# Recognition of a PAS domain by an antibody Fv

The surface covered by this antibody had two parts: an alanine-rich helical stretch studded with charged residues, and neighbouring strands bearing aromatic and aliphatic side chains. It belonged to a PAS domain S-box-containing protein from Catenuloplanes indicus.

Target sequence: MAAAVMLPAGLSGADAETWLHEAPFGLLAQDDAADPRFVYANRTAQWLFGYDREEFTGLPSRLSAAAADRTARAEFLESVRRNGFVRGYRGLRVTREGRPFWTEDVTVWNLEAGQAALIPRWTDA

Starting Fv: VH: QVQLQQPGTELVKPGASVKLSCKASGYTLSYDTMHWVKQRPGQGLEWIGHIGLVTGKTNYNEKFKRMATLTVDKSSSTAYMQLSSLTSEDSAVYYCARSEEKSDGSYAYWGQGTSVTVSS VL: EIQMTQTTSSLSASLGDRVTISCRASQDIKRSLNWYQQKPDGTVKLLIYYAFLLHSGVPSRFSGSGSGTDYSLTISNLEQEDIATYFCQQLYDEPQTFGGGTKLEIK

Modelled complex:
Amino acid sequence: MAAAVMLPAGLSGADAETWLHEAPFGLLAQDDAADPRFVYANRTAQWLFGYDREEFTGLPSRLSAAAADRTARAEFLESVRRNGFVRGYRGLRVTREGRPFWTEDVTVWNLEAGQAALIPRWTDA
Amino acid sequence: QVQLQQPGTELVKPGASVKLSCKASGYTLSYDTMHWVKQRPGQGLEWIGHIGLVTGKTNYNEKFKRMATLTVDKSSSTAYMQLSSLTSEDSAVYYCARSEEKSDGSYAYWGQGTSVTVSS
Amino acid sequence: EIQMTQTTSSLSASLGDRVTISCRASQDIKRSLNWYQQKPDGTVKLLIYYAFLLHSGVPSRFSGSGSGTDYSLTISNLEQEDIATYFCQQLYDEPQTFGGGTKLEIK
Repeated sequence: MAAAVMLPAGLSGADAETWLHEAPFGLLAQDDAADPRFVYANRTAQWLFGYDREEFTGLPSRLSAAAADRTARAEFLESVRRNGFVRGYRGLRVTREGRPFWTEDVTVWNLEAGQAALIPRWTDA
Repeated sequence: QVQLQQPGTELVKPGASVKLSCKASGYTLSYDTMHWVKQRPGQGLEWIGHIGLVTGKTNYNEKFKRMATLTVDKSSSTAYMQLSSLTSEDSAVYYCARSEEKSDGSYAYWGQGTSVTVSS
Repeated sequence: EIQMTQTTSSLSASLGDRVTISCRASQDIKRSLNWYQQKPDGTVKLLIYYAFLLHSGVPSRFSGSGSGTDYSLTISNLEQEDIATYFCQQLYDEPQTFGGGTKLEIK
């Protein structure tokens, strides 16, 4: 998992989970369903997108994007599936209220059943 | 900056096929798509479909699926659309368009269009 | 398939005027809407994305607004180079669809 690259030295187990949940970057995960849904969002991602944990869980991840280009999104996710990860992704995202913002330098990688994303930076649109 | 070059005109006989080119220059993102759009004289714009510039994966508007085929040649940075079994109703300007570096699906760059005329 | 309607097909205005071009979607498209300008020579440019975000290099006299099913493009302080046809486009669902266009002429 990309978390191992970013952890402070000496963290493991529950301490690593707490650190990631409270980290200053956004961290998201989705399942591998035909219409993927979020299954995890850390506190920074919750703040960034304007959803609390209960609202995020089960939310179709496509609803956090500004536009539906199904081929582009499927092509991107297929590249992640084949290569294991993609770095440097930039996307126009929307909050629960519909406010647009840019996510910058996003890393997306495969999980056993789904994908995860790390959002290190964002800018107002 | 991205520029899209299309030939200006193509004259084609009914029943024939034509292969339209769209040559990209400038920076190319690996996750971009090339869109193709039809405009008949004095009419609006119709989305034909799009193709992933790296993977070659396609998605078509059902209205065009039986007559349009999208391909890409990465070595020459050229996208192609082949139109088959042409009739006079296929006379139109055909544009290619693509996004910039952002992945929001916006058509930031447009070719000048290729005017296809189908006549006996 | 989402229908996009631009009820006004042609519009005349004077230099310096403020004009508003309307676009209606057949369902909520969540502001996933772009505006394009097509000049008489066929050249097409992106003006507005996500209903209200101004594309880089577009003059600030252009603005977009709307939500749900109703959207508009406003051009303030109309200039000669604004003679064009304006199209809206929804990108909420595929097939992506365009409005029929509104041709703007200067009196």

All structures and effects on binding came from computational prediction, and none was measured. The prefixes H: and L: mark the antibody's heavy and light chains, each numbered sequentially, and residues without a prefix belong to the target. Each mutant was made from and compared with the reference, the best design so far, which was initially the starting Fv.

## Arginine in place of H:Thr55

With arginine in place of H:Thr55, binding would probably be severely compromised. The threonine, in CDR-H2, had packed against helical Glu75 and hydrogen-bonded to it, whereas the mutant could not be placed reliably on the target. Although arginine complements glutamate in charge, its length may have been unsuited to so close a contact.

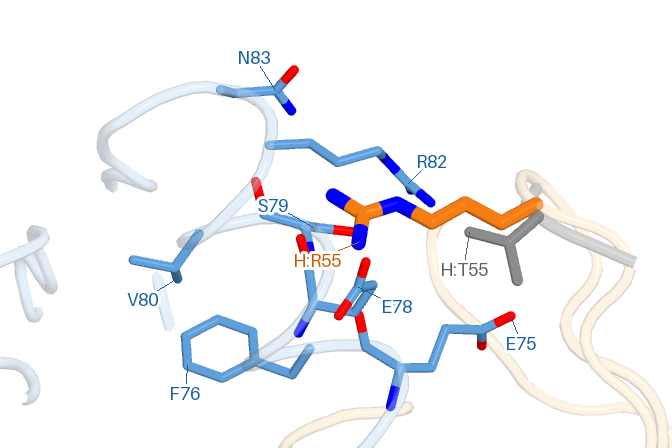
Arginine in place of H:Thr55 near Glu75, Glu78 and Arg82, with the old side chain gray, the new one orange and target residues blue. These views use one predicted model apiece and draw its polar contacts as dashes; some don't hold up in repeat predictions, and the text doesn't count them.

## Isoleucine in place of H:Thr33

With isoleucine at this CDR-H1 position, the binder appeared in the model to match the reference. Threonine had rested on Ala72; isoleucine also reached Thr71 and Glu75, and H:Tyr31 gained packing on Glu75. The helix thus accommodated a larger, nonpolar branched residue, but the added contact brought no evident benefit, and threonine was retained.

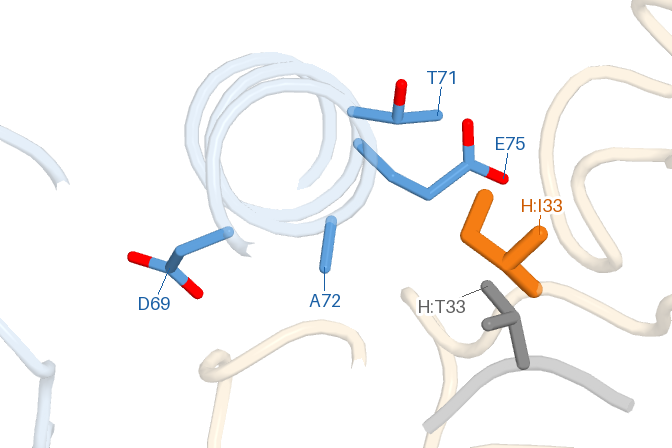
Isoleucine in place of H:Thr33, with Thr71, Ala72 and Glu75.

## Arginine in place of L:Ser32

Per the model, binding moved sharply downward with arginine in place of L:Ser32. This CDR-L1 serine had only grazed Ala66, Ala67 and Ala68, and the mutant had no dependable binding mode. A run of alanines offers no charged partner and probably left little room for a long side chain.

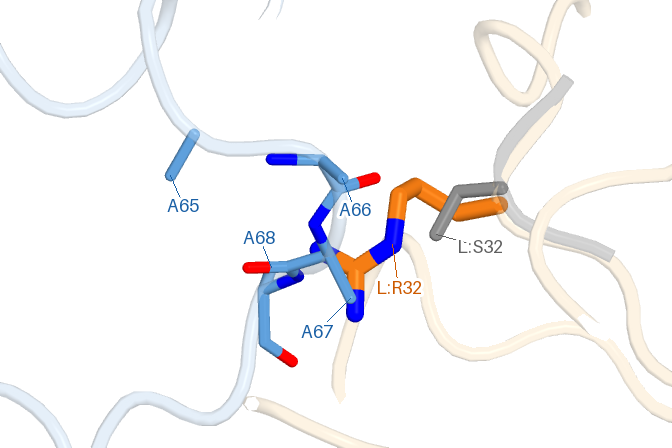
Arginine in place of L:Ser32, beside Ala66, Ala67 and Ala68.

## Asparagine in place of H:Gly52

The mutant with asparagine in place of H:Gly52 was predicted to engage the target far less strongly than the reference did. Glycine had made glancing contact with Glu75, and with asparagine the complex became uncertain. The added side chain may have crowded the helix or altered the CDR-H2 backbone.

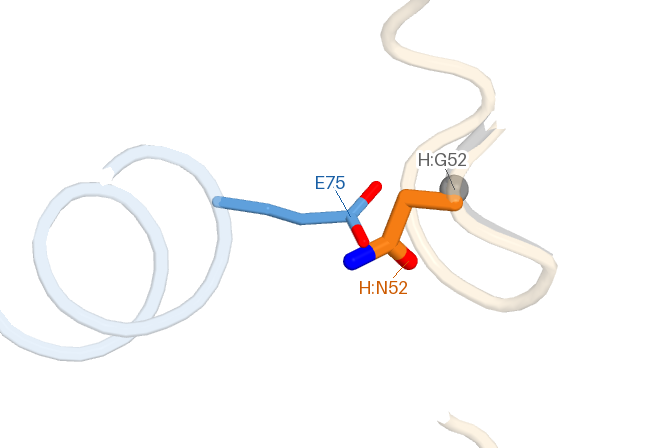
Asparagine in place of H:Gly52, beside Glu75.

## Asparagine in place of H:Ser103, phenylalanine in place of L:Tyr50, glutamate in place of L:Asp93

Set against the reference, this triple mutant was a much weaker predicted binder. H:Ser103 had packed on Tyr89 and hydrogen-bonded to the Arg90 backbone, while L:Asp93 had formed a salt bridge with Arg70. L:Tyr50 had lain against Ala66, Val94 and Pro100 and bonded to the Gly98 backbone.

Each mutation was chemically conservative, yet together they removed a tyrosine hydroxyl and lengthened two polar side chains. No convincing complex emerged, and their separate effects remained unknown.

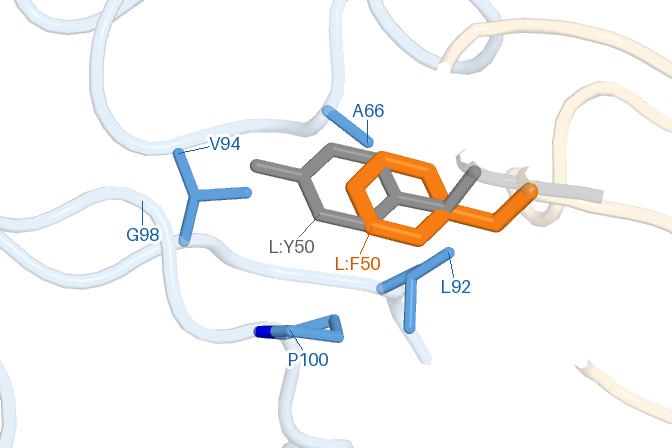
Phenylalanine in place of L:Tyr50, with Ala66, Val94, Gly98 and Pro100.

## Serine in place of H:Glu101

With serine in place of H:Glu101, the computed association seemed to improve. The CDR-H3 glutamate had made no consistent contact, and serine only brushed Ala72 and Tyr89. Such light contact hardly explained the gain, which may have come from removing a bulky charge near a helix that carried its own acidic residues. This mutant became the reference.

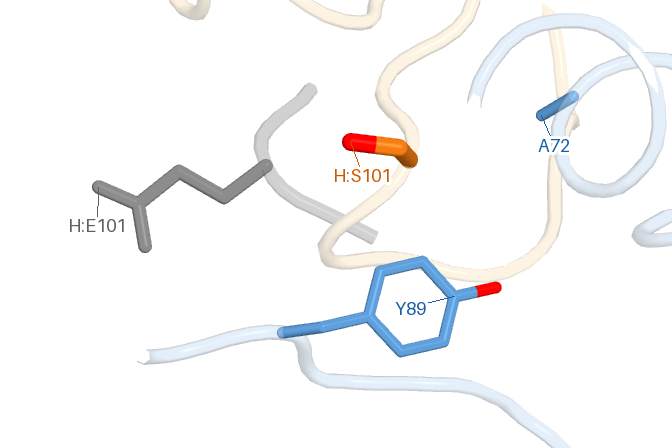
Serine in place of H:Glu101, with Ala72 and Tyr89.

## Glutamate in place of H:Ser101, proline in place of H:Ser103, valine in place of L:Leu91

If these mutations were made together, binding would probably be greatly impaired. In the reference, H:Ser101 had lightly touched Ala72 and Tyr89, H:Ser103 had skimmed Arg90, Leu92 and Trp102, and L:Leu91 had brushed Ala67 and Ala68. The mutant lacked a credible pose.

Restoring glutamate alone would merely have recreated the starting Fv, so the other mutations probably contributed. Proline restricts the backbone, and valine branches closer to it than leucine does.

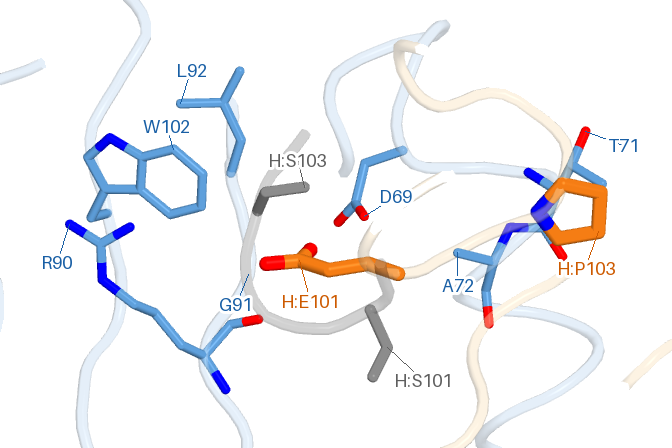
Glutamate in place of H:Ser101 and proline in place of H:Ser103, with Asp69, Ala72, Arg90, Leu92 and Trp102.

## Threonine in place of H:Ser30, valine in place of H:Thr33, glutamine in place of L:Tyr92

With these three residues installed, the binder appeared in the prediction to outbind the reference. H:Val33 packed on Thr71 and Ala72, where the reference's threonine had only grazed Glu75. H:Thr30 and L:Gln92, whose predecessors had no stable contacts, lightly touched Ser79 and Ala67, respectively.

CDR-H2 also settled against the helix: the H:Leu53 backbone hydrogen-bonded to Glu75, and H:Val54 packed on Glu75 and Glu78, although H:Asp104 left Leu92. Valine's methyl groups plausibly suited the small helical side chains, but no mutation could be credited individually. All three were carried forward.

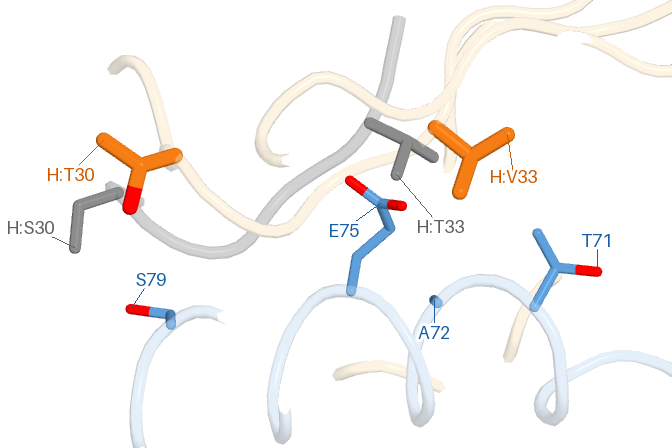
Valine in place of H:Thr33 and threonine in place of H:Ser30, with Thr71, Ala72, Glu75 and Ser79.

## Serine in place of H:Asp104, aspartate in place of L:Tyr49, phenylalanine in place of L:Leu53

Modelled binding after these mutations fell far below that of the reference. The framework residue L:Tyr49 had packed on Leu92 and Trp102, whereas aspartate made no lasting contact. L:Phe53 kept leucine's contact with Ala125 but exchanged Pro100 for Trp102, and H:Ser104 added Leu92 to aspartate's contact with Trp102.

Elsewhere, L:Tyr50 shifted from Val94 to Leu92, H:Val54 lost its packing on Glu75, and H:Lys102 moved away from Arg90. Replacing an aromatic ring with a charge beside a hydrophobic patch was a plausible cause of the loss, though it was not tested alone.

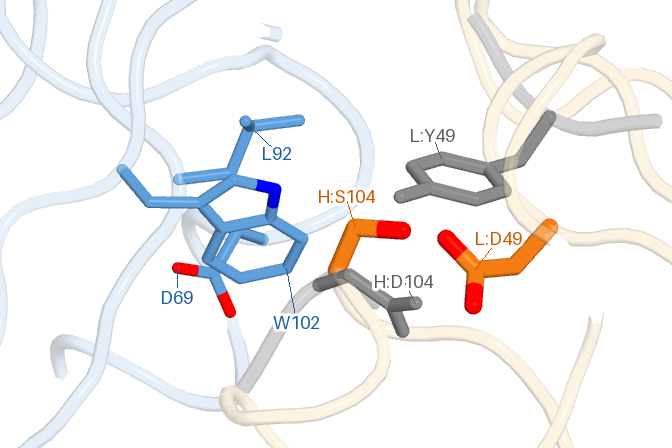
Serine in place of H:Asp104 and aspartate in place of L:Tyr49, with Asp69, Leu92 and Trp102.

## Alanine in place of H:Ser99, threonine in place of H:Glu100, serine in place of H:Lys102

This CDR-H3 mutant was computed to engage the target more strongly than the reference did. H:Lys102 had pressed against the similarly charged Arg90, whereas serine hydrogen-bonded to that residue through the backbone. H:Thr100 grazed Asp69, where glutamate had made no regular contact, and position 99 stayed clear of the target.

The unchanged H:Ser101 now hydrogen-bonded to Asp69 and Tyr89 and packed on the latter. Packing was lost between H:Asp104 and Trp102, L:Tyr49 and Leu92, and L:Tyr50 and Val94. Shedding two long, charged side chains may have let the loop seat better between helix and strand. The triple mutant became the reference.

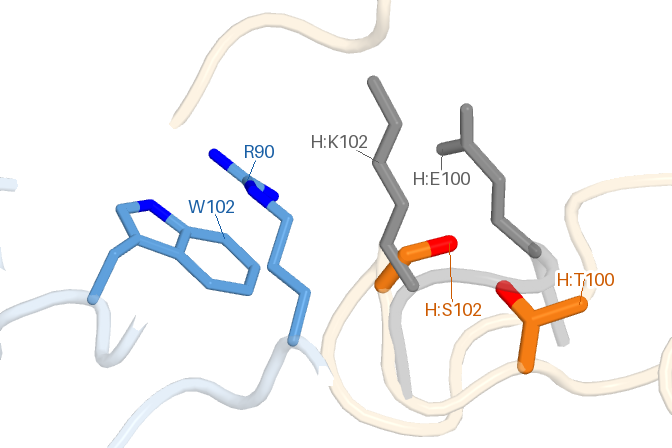
Serine in place of H:Lys102 and threonine in place of H:Glu100, with Arg90 and Trp102.

## Leucine in place of H:Val33, histidine in place of H:Thr100, isoleucine in place of L:Tyr50

Compared with the reference, this mutant was a far weaker binder in the model. H:Val33 had covered Thr71 and Ala72, H:Thr100 had brushed Asp69, and L:Tyr50 had spanned Ala66, Leu92 and Pro100. No trustworthy pose remained to show what failed. Added bulk near the helix and loss of the flat tyrosine ring were both possible causes.

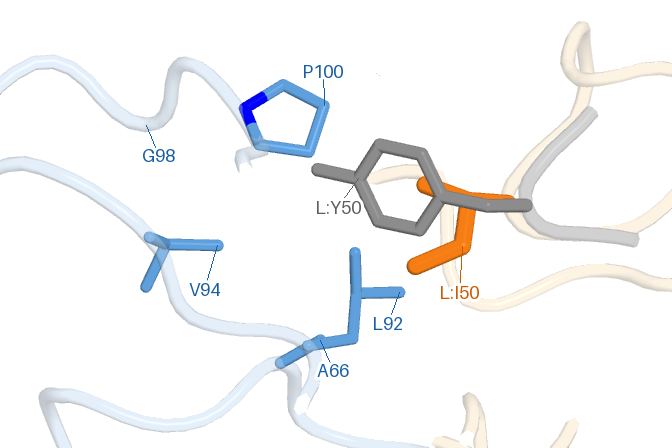
Isoleucine in place of L:Tyr50, with Ala66, Leu92 and Pro100.

## Isoleucine in place of H:Val33, glutamate in place of H:Gly105, tyrosine in place of L:Leu91

With these mutations, the predicted association seemed to deteriorate greatly, and the binding mode was left undefined. H:Val33 had packed on Thr71 and Ala72, H:Gly105 had just reached Ala68 and Asp69, and L:Leu91 had rested on Ala68.

Isoleucine had been tolerated at position 33 in the starting Fv, so suspicion fell mainly on the other two. Glutamate could have been repelled by Asp69, and either it or tyrosine could have crowded Ala68.

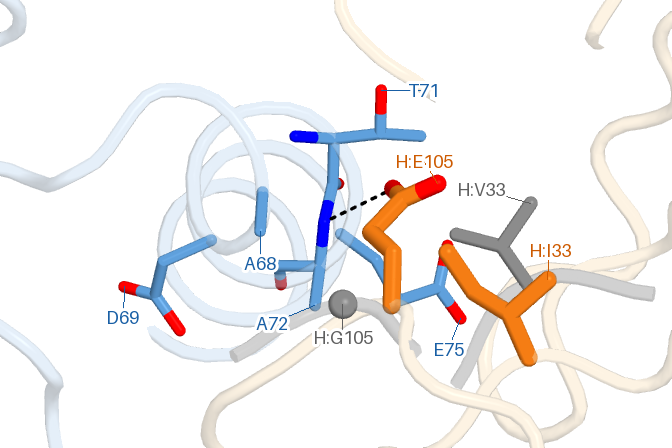
Isoleucine in place of H:Val33 and glutamate in place of H:Gly105, with Ala68, Asp69, Thr71 and Ala72.

## Tyrosine in place of H:Asp104

If tyrosine took the place of H:Asp104, binding would probably be compromised. Aspartate had packed on Leu92 while lying near the like charge of Asp69. Tyrosine removed that charge and packed on Trp102 instead, and L:Tyr50 regained its hydrogen bond to the Gly98 backbone.

However, the backbone bond between H:Ser102 and Arg90 disappeared, and both L:Tyr50 and L:Leu53 lost their packing on Leu92. The large ring apparently unsettled its neighbours, outweighing any electrostatic relief.

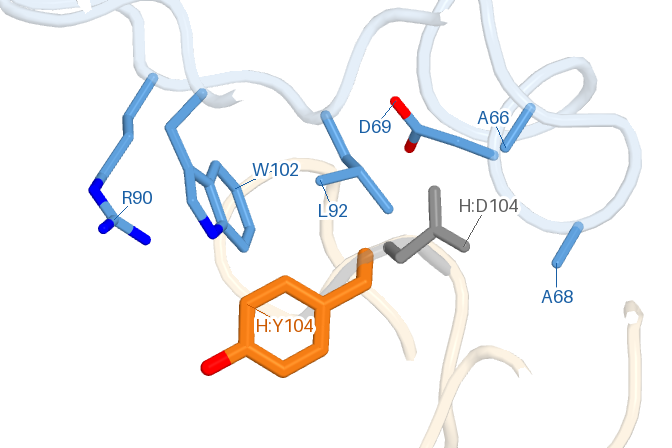
Tyrosine in place of H:Asp104, with Asp69, Arg90, Leu92 and Trp102.

## Glutamine in place of L:Tyr49, aspartate in place of L:Leu91, phenylalanine in place of L:Gln92

Carrying these light-chain mutations, the binder appeared in the model to underperform the reference by a wide margin. L:Tyr49 had packed on Trp102 and L:Leu91 on Ala68, with L:Gln92 skimming Ala67. The mutant could not be positioned with confidence. Putting polar groups at two nonpolar contacts was a likely liability, although phenylalanine's share was unknown.

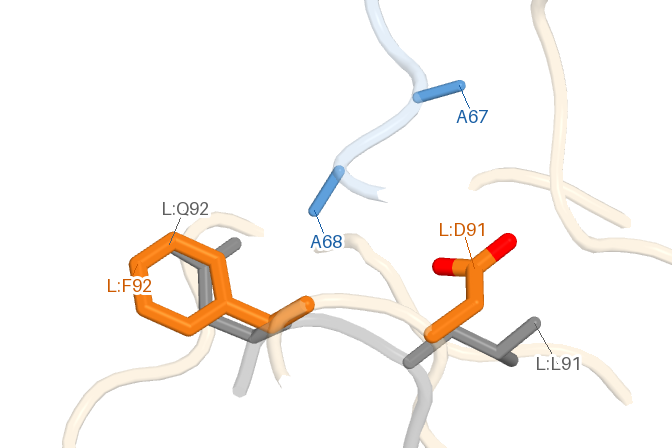
Aspartate in place of L:Leu91 and phenylalanine in place of L:Gln92, with Ala67 and Ala68.

## The resulting Fv and the target's preferences

The best design carried H:Thr30, H:Val33, H:Ala99, H:Thr100, H:Ser101, H:Ser102 and L:Gln92. It was predicted to bind far better than the starting Fv, with a confidently modelled interface.

Final Fv: VH: QVQLQQPGTELVKPGASVKLSCKASGYTLTYDVMHWVKQRPGQGLEWIGHIGLVTGKTNYNEKFKRMATLTVDKSSSTAYMQLSSLTSEDSAVYYCARATSSSDGSYAYWGQGTSVTVSS VL: EIQMTQTTSSLSASLGDRVTISCRASQDIKRSLNWYQQKPDGTVKLLIYYAFLLHSGVPSRFSGSGSGTDYSLTISNLEQEDIATYFCQQLQDEPQTFGGGTKLEIK

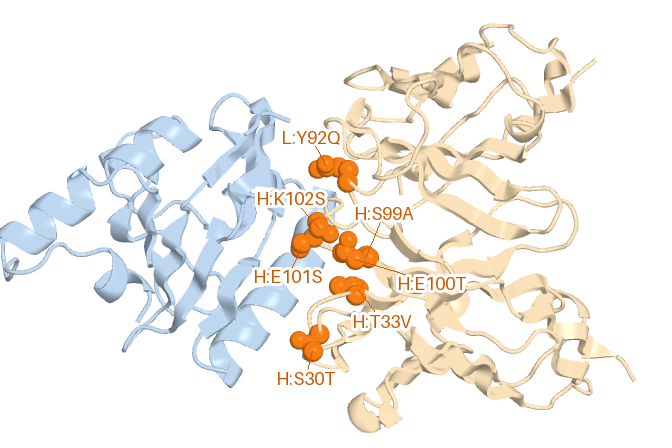
The whole final complex, with the target pale blue, the binder pale orange and side chains that differ from the start as orange spheres.

Along the helix, the predictions favored a close fit of compact residues: valine at H:33 against Thr71 and Ala72, glycine at H:52, and threonine at H:55 bonding to Glu75. The H:Leu53 and H:Val54 backbones also bonded to Glu75, while the H:Tyr31 ring covered Glu75, Phe76, Ser79 and Tyr89. In CDR-H3, they favored small, neutral residues, with H:Ser101 linking Asp69 to Tyr89 and H:Ser102 bonding to Arg90.

In the light chain, the favored designs kept aromatic L:Tyr49 and L:Tyr50 and aliphatic L:Leu53 over the patch formed by Leu92, Pro100 and Trp102, with L:Leu91 on Ala68. The evidence for these came only from combined mutations.

The predictions argued against arginine at H:55 or L:32, asparagine at H:52, glutamate at H:101 and tyrosine at H:104, and more tentatively against lysine beside Arg90 or polar groups at the nonpolar contacts. On this surface, fit appeared to matter more than added bulk or nominal charge complementarity.